# Editing a nanobody against a DUF2442 protein

One loop aspartate of the target meets the starting nanobody through both its acidic side chain and its backbone. Beside it lies a hydrophobic patch formed largely by helices. The target is a DUF2442 domain-containing protein from Selenomonas ruminantium, and the sequence used may cover just one domain.

Target: MSELIPSVVQAVSGEDYIVYAYLNDGTIRRKDMAPIVLGALPGSVFAKLADKNIFYNTLTVMNETVAWDINGDRNPRKCIDIDPYSVYEWEIVKDPLENEK

Starting nanobody: QVQLVESGGGSVQAGGSLRLSCAASGYIYSIYRMAWFRQAPGKGDERVAVIYIKSGSTNYADSVKGRFTISQDNAKNTVYLQMNSLKPEDTALYYCASSILYGGLVYYDNWGQGTQVTVSS

In silico complex, binder last:
């Protein structure tokens, strides 16, 4: 089996808990993370993402995917990330930065 | 609760091969992915290979692409790292990790103790 899943080259937040992922195949993917991060079990590492300061300020690309550098040191052992295959299944959208009308 | 035990480390001359094993036990049905990390003296941790258990999807660090292969044997709940064309730069403590899945999110929450790989010129 060849590795055909595109990698994430950029991740940006929208309003609330929206994430946009820019993939190296030229597509842009969108996910509403609110149900996931707001529903996380209290005390779990995933519940940290319900804090909007953490959600916005630690969002990055690590391990070629959407990630949150919650430890602040870009340690690949200590980030929350998303399976690239899952990102590839997100809704394809137009670039949110192209809002001229 | 998941336990991870690595094996297969050792010393080899440059150009040689080694195969690392990471056997998982405990509540293994929760494991979504497994990965190999390495730590060389004076360097940060590097994820060298990852496999997503259900899909079989893999990914590799650029430094090892074409030389290392991660694979799984689900009957034995074990993942392997086949390391070919080894270089002195591959000398490191290699350790495996596993993640559970929550809503598409993953985090490395289980770690093995590691196995040493030493590549001499």
């Amino acid at each position: 089996m060849s590795e055909l899943i595109p990698s994430v080259v950029q991740a940006v937040s929208g309003e609330d808990y929206i994430v946009y992922a820019y993939l190296n195949d030229g597509t842009i993917r969108r996910k509403d993370m609110a149900p996931i991060v707001l529903g996380a079990l209290p005390g779990s590492v995933f519940a940290k993402l319900a804090d909007k300061n953490i959600f916005y300020n630690t969002l990055t690309v690590m391990n070629e995917t959407v990630a949150w550098d919650i430890n602040g040191d870009r340690n690949p052992r200590k980030c929350i990330d998303i399976d690239p295959y899952s990102v590839y299944e997100w809704e394809i959208v137009k670039d949110p930065l192209e809002n001229e009308k | 609760q998941v336990q991870l035990v690595e094996s297969g480390g050792g010393s080899v001359q440059a150009g040689g091969s080694l195969r690392l094993s990471c056997a998982a036990s405990g509540y293994i049905y929760s494991i979504y992915r497994m990965a190999w990390f390495r730590q060389a003296p004076g360097k940060g941790d590097e994820r060298v290979a990852v496999i997503y258990i259900k899909s079989g999807s893999t990914n590799y660090a650029d430094s090892v692409k074409g030389r290392f292969t991660i694979s799984q044997d689900n009957a034995k709940n074990t993942v392997y790292l086949q390391m070919n064309s080894l270089k002195p730069e591959d000398t490191a403590l290699y350790y495996c990790a596993s993640s559970i899945l929550y809503g598409g999110l993953v985090y490395y929450d289980n770690w093995g103790q590691g196995t040493q790989v030493t590549v001499s010129s």

All verdicts on binding rest on a predicted score for the interface, and the structures too are computed, not measured. Numbering runs sequentially along each chain, without an antibody scheme.

The aspartate is target D81, which forms a salt bridge with nanobody R33 and a backbone hydrogen bond with nanobody V106. The CDR3 residues Y102, L105 and Y107 cover the hydrophobic patch, while the framework rests against target P76 and R77. Every edit is to the nanobody, and each mutant is made from, and compared with, the best design so far.

## 1. S55T/S57N

S55T/S57N, in CDR2, is predicted to bind better. Position 55 has no lasting contact with the target as serine or threonine. S57 only grazes target Y85, whereas the longer asparagine packs against its ring. That may explain the gain, though neither edit is tested alone. Both are carried forward.

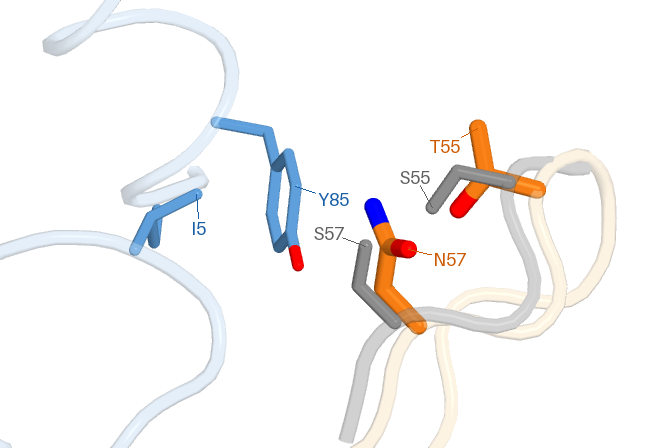
S55T/S57N with target I5 and Y85, showing old side chains in gray, new ones in orange and target residues in blue. Throughout, dashed lines are the polar contacts of just the one model drawn; a bond that most other predictions lack is treated as absent in the text.

## 2. G104R/L105F

Predicted affinity decreases sharply with G104R/L105F in CDR3, and no reliable pose emerges. Before the edits, G104 skims target D81 to D83, and L105 nestles among target M33, I36, F46, L49, W68, I80 and I82. Either larger side chain could crowd this region. The pair is dropped.

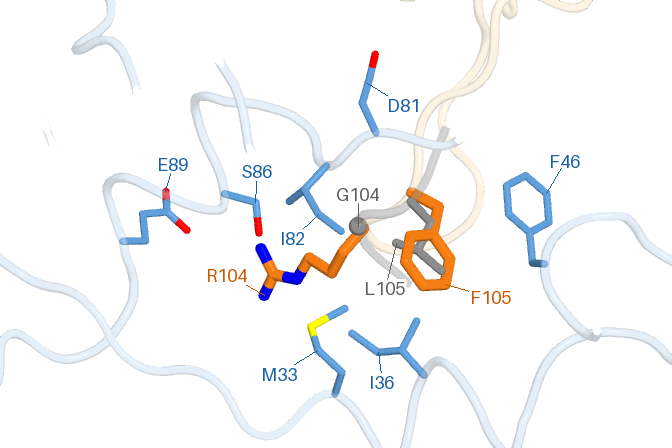
G104R/L105F with target M33, I36, F46, D81 and I82.

## 3. G103L

G103L is predicted to be harmless, with no real gain. Leucine packs against target I36, which glycine hardly reaches. Nanobody G104 gains a backbone hydrogen bond to target D83, while nanobody Y52 loses its packing there. These changes may cancel, and glycine stays.

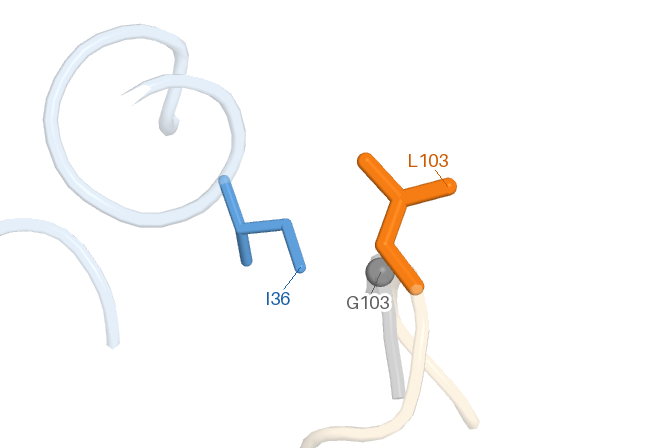
G103L beside target I36.

## 4. K54R/Y102P

K54R/Y102P underperforms badly in silico and yields no trustworthy pose. K54, in CDR2, has no stable target contact to lose. Y102, however, hydrogen-bonds to the backbone of target I36, G39 and A40 and packs against I36, A40 and F46. Proline lacks that reach and constrains the loop, making it the likelier cause. Neither edit is kept.

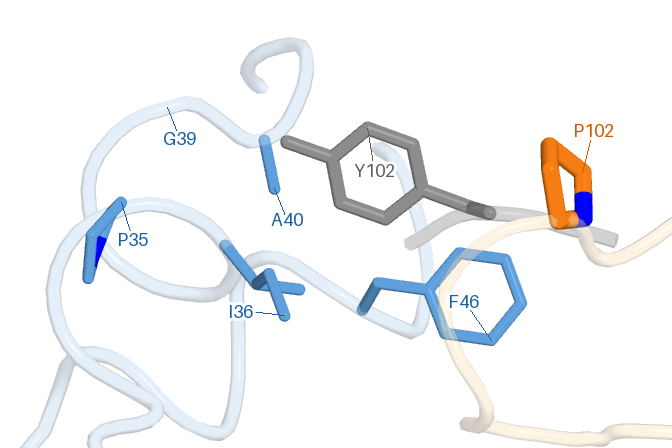
Y102P overlaid on the earlier design's pose, with target P35, I36, G39, A40 and F46.

## 5. Y108T

With Y108T, predicted affinity increases. This CDR3 position is peripheral: tyrosine brushes target P76, R77 and D81, and threonine brushes R77 and C79. Nanobody I100 now packs against target F46, so the smaller residue may help indirectly by letting the loop settle. The mutant becomes the best design so far.

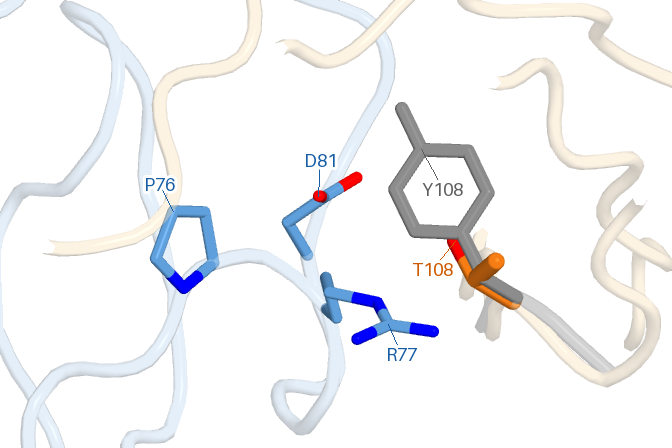
Y108T with target P76, R77 and D81.

## 6. V106Y/T108Y

V106Y/T108Y is superior by the score. Y106 keeps valine's backbone hydrogen bond to target D81, and the restored Y108 only skirts target P76 and R77. Nanobody R47 gains a salt bridge to D81, while nanobody N57 and Y95 gain hydrogen bonds to target D83 and R77, respectively. Nanobody Y32 loses its bond to D83, and L105 leaves target L49.

Both edits are carried forward. The result differs from mutant 1 only by V106Y, which points to that tyrosine, probably acting through neighboring contacts.

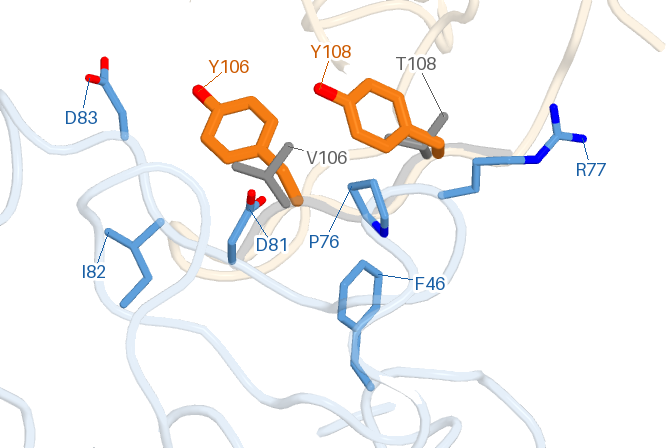
V106Y/T108Y with target F46, P76, R77, D81 and D83.

## 7. R33K/Y102D

R33K/Y102D is predicted to be very harmful, and its placement on the target is uncertain. Lysine keeps the charge of CDR1's R33 but may not reproduce its salt bridge to target D81. Aspartate puts a short, charged group where Y102's ring meets target I36 and F46. Either could be responsible, and both are discarded.

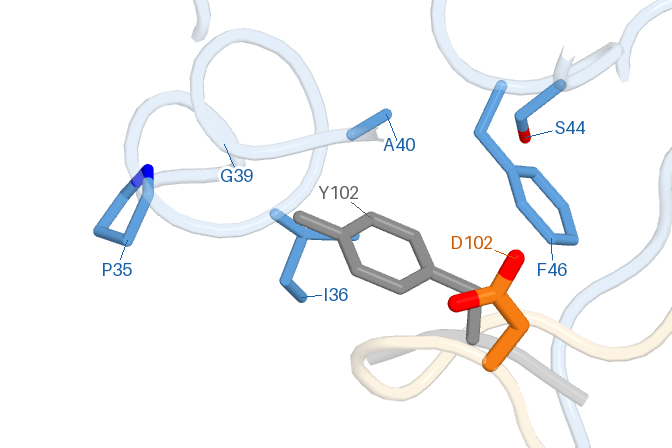
Y102D with target I36, G39, A40 and F46.

## 8. N57G/Y106V

The N57G/Y106V mutant is predicted to bind worse. Glycine gives up the hydrogen bond to target D83 and most contact with target Y85. Valine retains the backbone bond to target D81 and packs against D81 and D83, but nanobody R47 loses its salt bridge. Nanobody Y32 regains its bond to D83, apparently without making up the difference. N57 and Y106 remain.

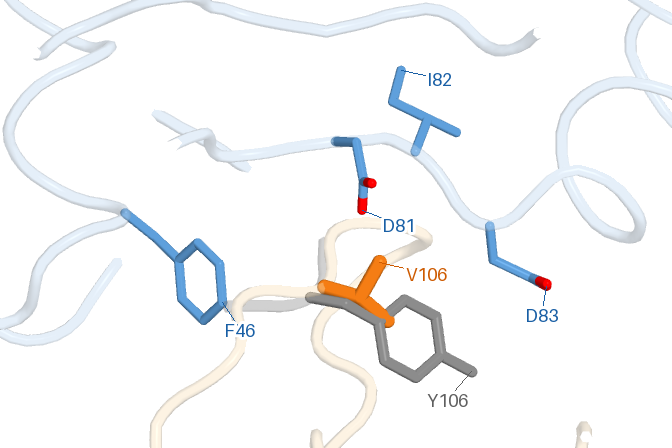
Y106V with target F46, D81, I82 and D83.

## 9. Y106R

Y106R is far inferior by the score. Arginine keeps the backbone bond, adds a salt bridge to target D81 and packs against target D83. Yet nanobody R33 loses its own bridge to D81, and framework F37 and R47 lose packing against target P76 and N63, respectively. The new charge seems to compete for an acid that already has partners. It is not adopted.

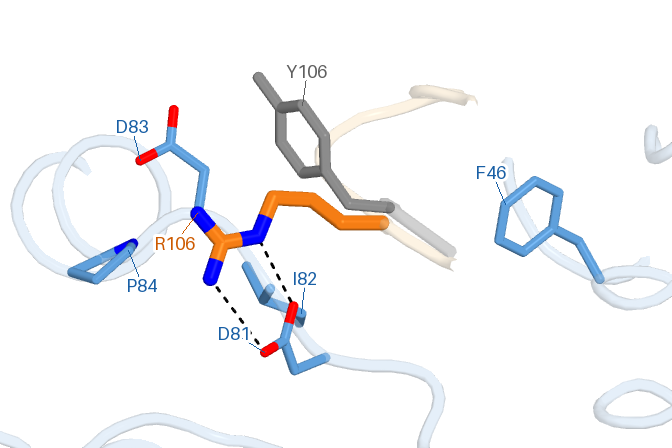
Y106R with target F46 and D81 through P84.

## 10. N57M/L105K

N57M/L105K is predicted to bind much worse, with no dependable pose. Methionine cannot replace N57's hydrogen bond to target D83. Lysine would bury a charge in L105's hydrophobic pocket, among target M33, F46, W68 and I80, plausibly the larger cost. Both edits are set aside.

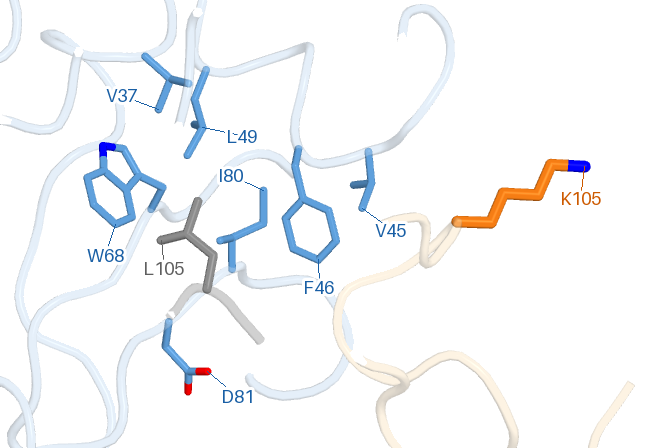
L105K overlaid on the earlier design's pose, with target V37, F46, L49, W68 and I80.

## 11. Y107R

Y107R underperforms in silico. Arginine still packs against target V45, F46 and K78 and adds a hydrogen bond to the K78 backbone, but it loses tyrosine's contact with target C79 and I80. A broad ring appears to suit this mostly nonpolar surface better than a flexible, charged chain. Tyrosine stays.

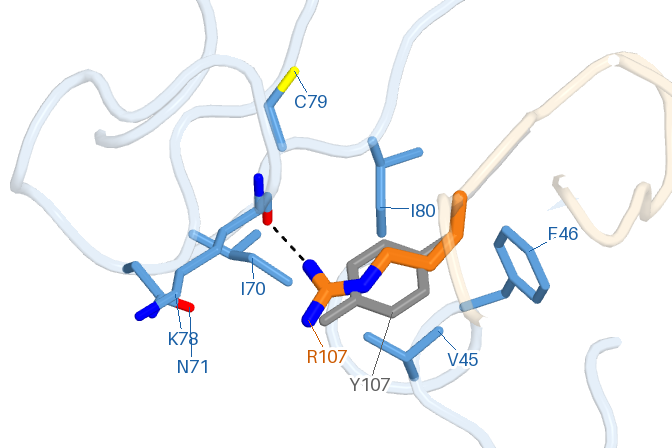
Y107R with target V45, F46, K78, C79 and I80.

## 12. Y102R

On its own, Y102R is predicted to be harmful. Arginine preserves the hydrogen bond to the target G39 backbone and the packing against target F46, but loses both kinds of contact with target I36 and A40. Length and a polar tip seem to replace only part of what tyrosine supplies. The edit is dropped.

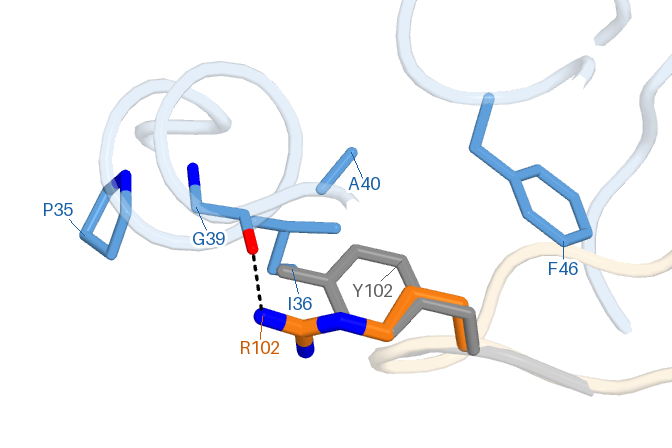
Y102R with target P35, I36, G39, A40 and F46.

## 13. N57W/Y107I

For N57W/Y107I, predicted affinity decreases steeply. Tryptophan trades the bond to target D83 and packing against Y85 for contact with target I5 and P84. Isoleucine holds target V45, F46 and C79 but misses K78 and I80. Nanobody R47 also loses its bridge to target D81, and Y102 its bond to target I36. The disruption is widespread and cannot be assigned to one edit. Neither is retained.

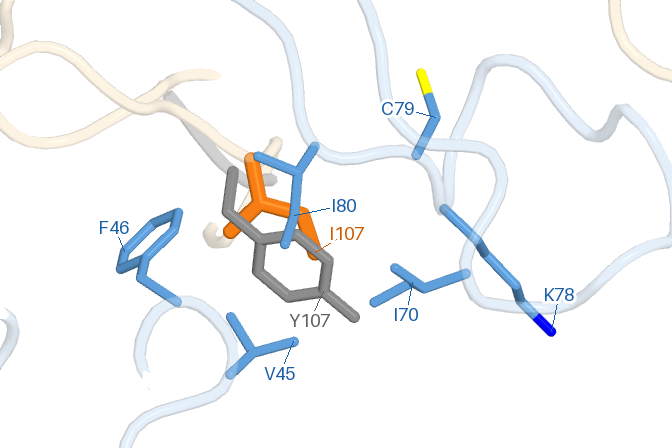
Y107I with target V45, F46, K78, C79 and I80.

## 14. N57L/Y102I

N57L/Y102I is predicted to bind far worse. Leucine still packs against target Y85 but cannot hydrogen-bond to target D83. Isoleucine touches only target F46, forfeiting all of tyrosine's bonds to the target backbone, and nanobody R47 loses its salt bridge. Hydrophobic packing alone appears insufficient at one or both positions, and the pair is discarded.

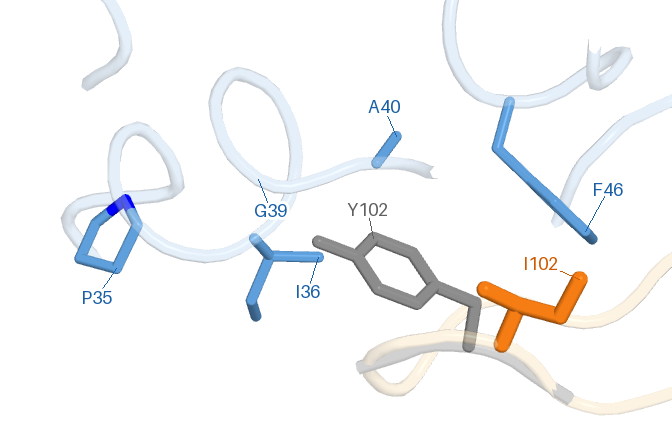
Y102I with target P35, I36, G39, A40 and F46.

## 15. Y106T

By the score, Y106T is inferior. Threonine keeps the backbone pairing with target D81 and adds hydrogen bonds to its backbone and side chain. Meanwhile, nanobody R47 loses its bridge to D81 and N57 its bond to target D83, although nanobody Y32 and D45 gain polar contacts. As with arginine, engaging D81 more directly seems to cost a neighbor its hold. Y106 is kept.

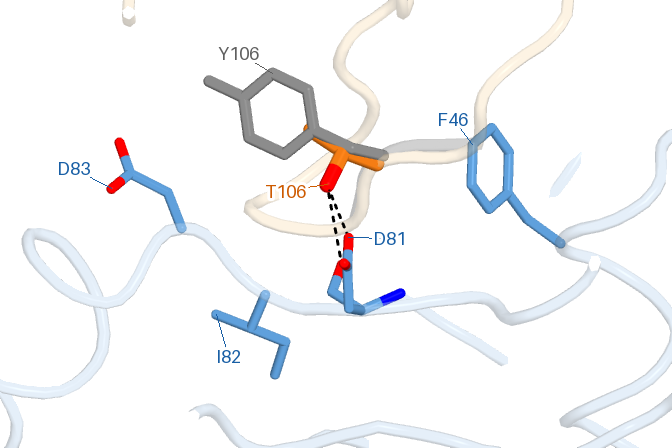
Y106T with target F46, D81, I82 and D83.

## 16. Y52N/L105F

In silico, Y52N/L105F underperforms by a wide margin. In CDR2, asparagine replaces Y52's packing against target D83 with a hydrogen bond, while nanobody N57 loses its bond there. Phenylalanine keeps leucine's pocket contacts and reaches target L49 too, so the contacts show no obvious defect at 105. Neither edit is carried forward.

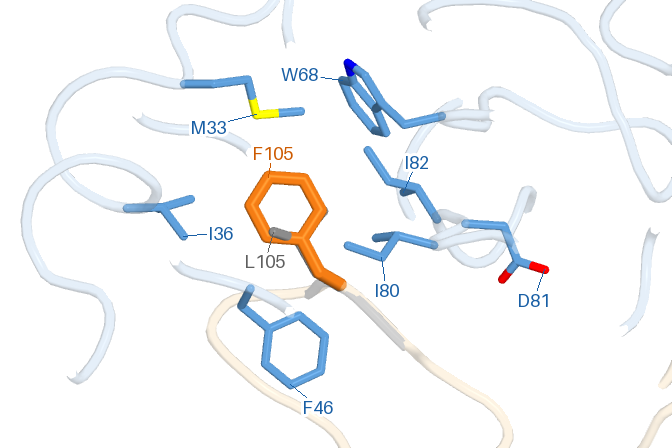
L105F with target M33, I36, F46, W68, I80 and I82.

## 17. R33F/Y102S

R33F/Y102S is predicted to be severely harmful and produces no credible pose. Phenylalanine cannot form R33's salt bridge to target D81. Serine has a hydroxyl but is probably too short to reach the target backbone as Y102 does. Either loss could suffice, and both edits are dropped.

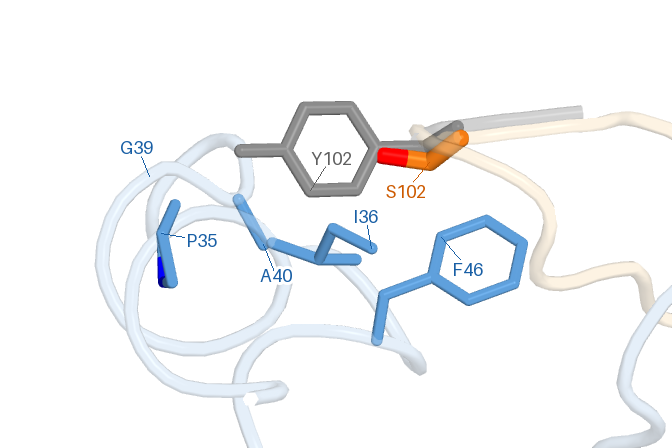
Y102S with target P35, I36, G39, A40 and F46.

## 18. Y52N

Y52N alone is predicted to bind much worse. Again asparagine hydrogen-bonds to target D83 while nanobody N57 lets go, so the ring's packing seems to be sacrificed for a mere exchange of donors. This edit could account for mutant 16's result, leaving the effect of L105F unresolved. Y52 remains.

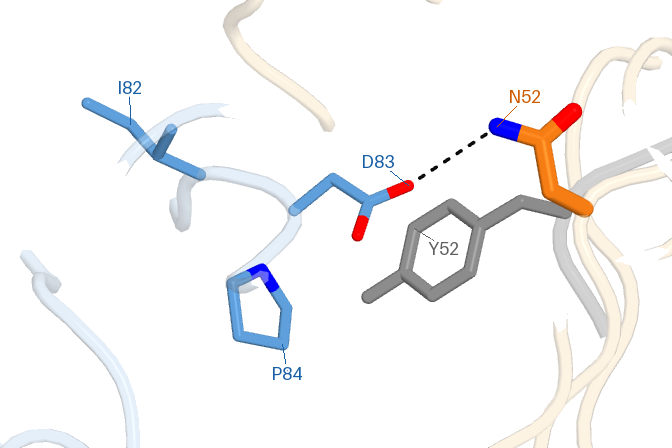
Y52N with target I82, D83 and P84.

## 19. Y102G/G104L

Predicted affinity decreases greatly for Y102G/G104L, and its pose cannot be resolved with confidence. Glycine removes the side chain that engages target I36, G39, A40 and F46. Leucine adds bulk where G104 passes lightly over target D81 and I82, which may also distort CDR3. The pair is not adopted.

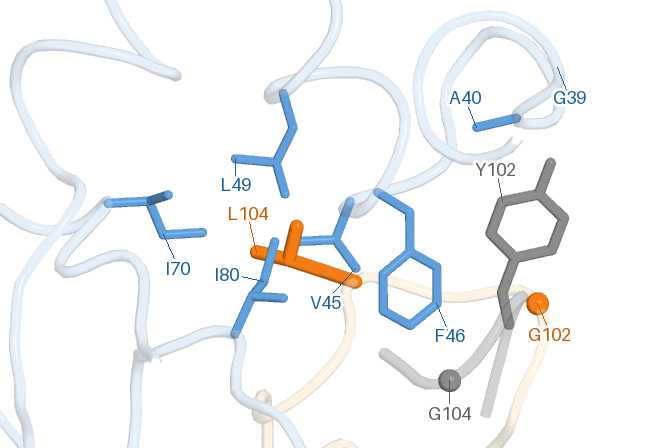
Y102G/G104L overlaid on the earlier design's pose, with target G39, A40, V45, F46 and I80.

## The final design

The best design overall is mutant 6, which differs from the start by S55T/S57N/V106Y. It is predicted to bind far better than the starting nanobody, and its interface is modelled with confidence.

Final nanobody: QVQLVESGGGSVQAGGSLRLSCAASGYIYSIYRMAWFRQAPGKGDERVAVIYIKTGNTNYADSVKGRFTISQDNAKNTVYLQMNSLKPEDTALYYCASSILYGGLYYYDNWGQGTQVTVSS

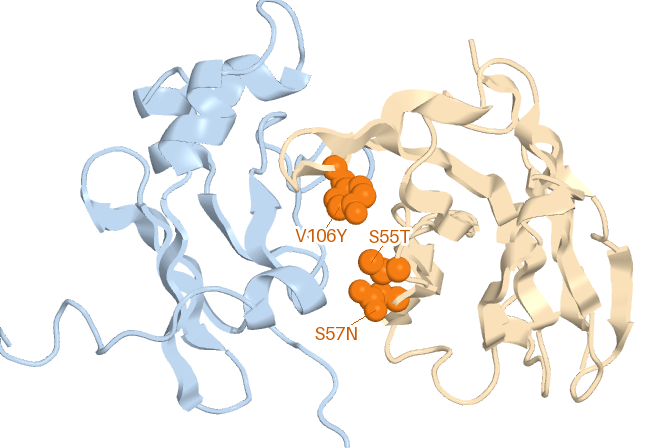
The whole final complex, with the target in pale blue, the nanobody in pale orange and side chains that differ from the start as orange spheres.

## What this target wants

At the hydrophobic patch around target F46, the predictions favor tyrosines at nanobody positions 102 and 107. The first combines packing with hydrogen bonds to the target backbone, and the second spreads across target V45 and K78 to I80. Leucine at 105 fills the pocket, though its replacements are tested only alongside other edits.

At the acidic loop, the predictions favor nanobody R33 and R47 pairing with target D81, with tyrosine at 106 making the backbone bond. Target D83 appears best served by an aromatic ring at nanobody 52 and an asparagine at 57, which also packs against target Y85. Framework F37, D45, Y95 and W111 surround target R77 but are untested.

The predictions argue against charged or small residues in place of the contact tyrosines, and more tentatively against charge at 105 or bulk at 104. Positions 103 and 108 look more tolerant. Above all, they discourage adding a polar contact that displaces an existing partner of target D81 or D83.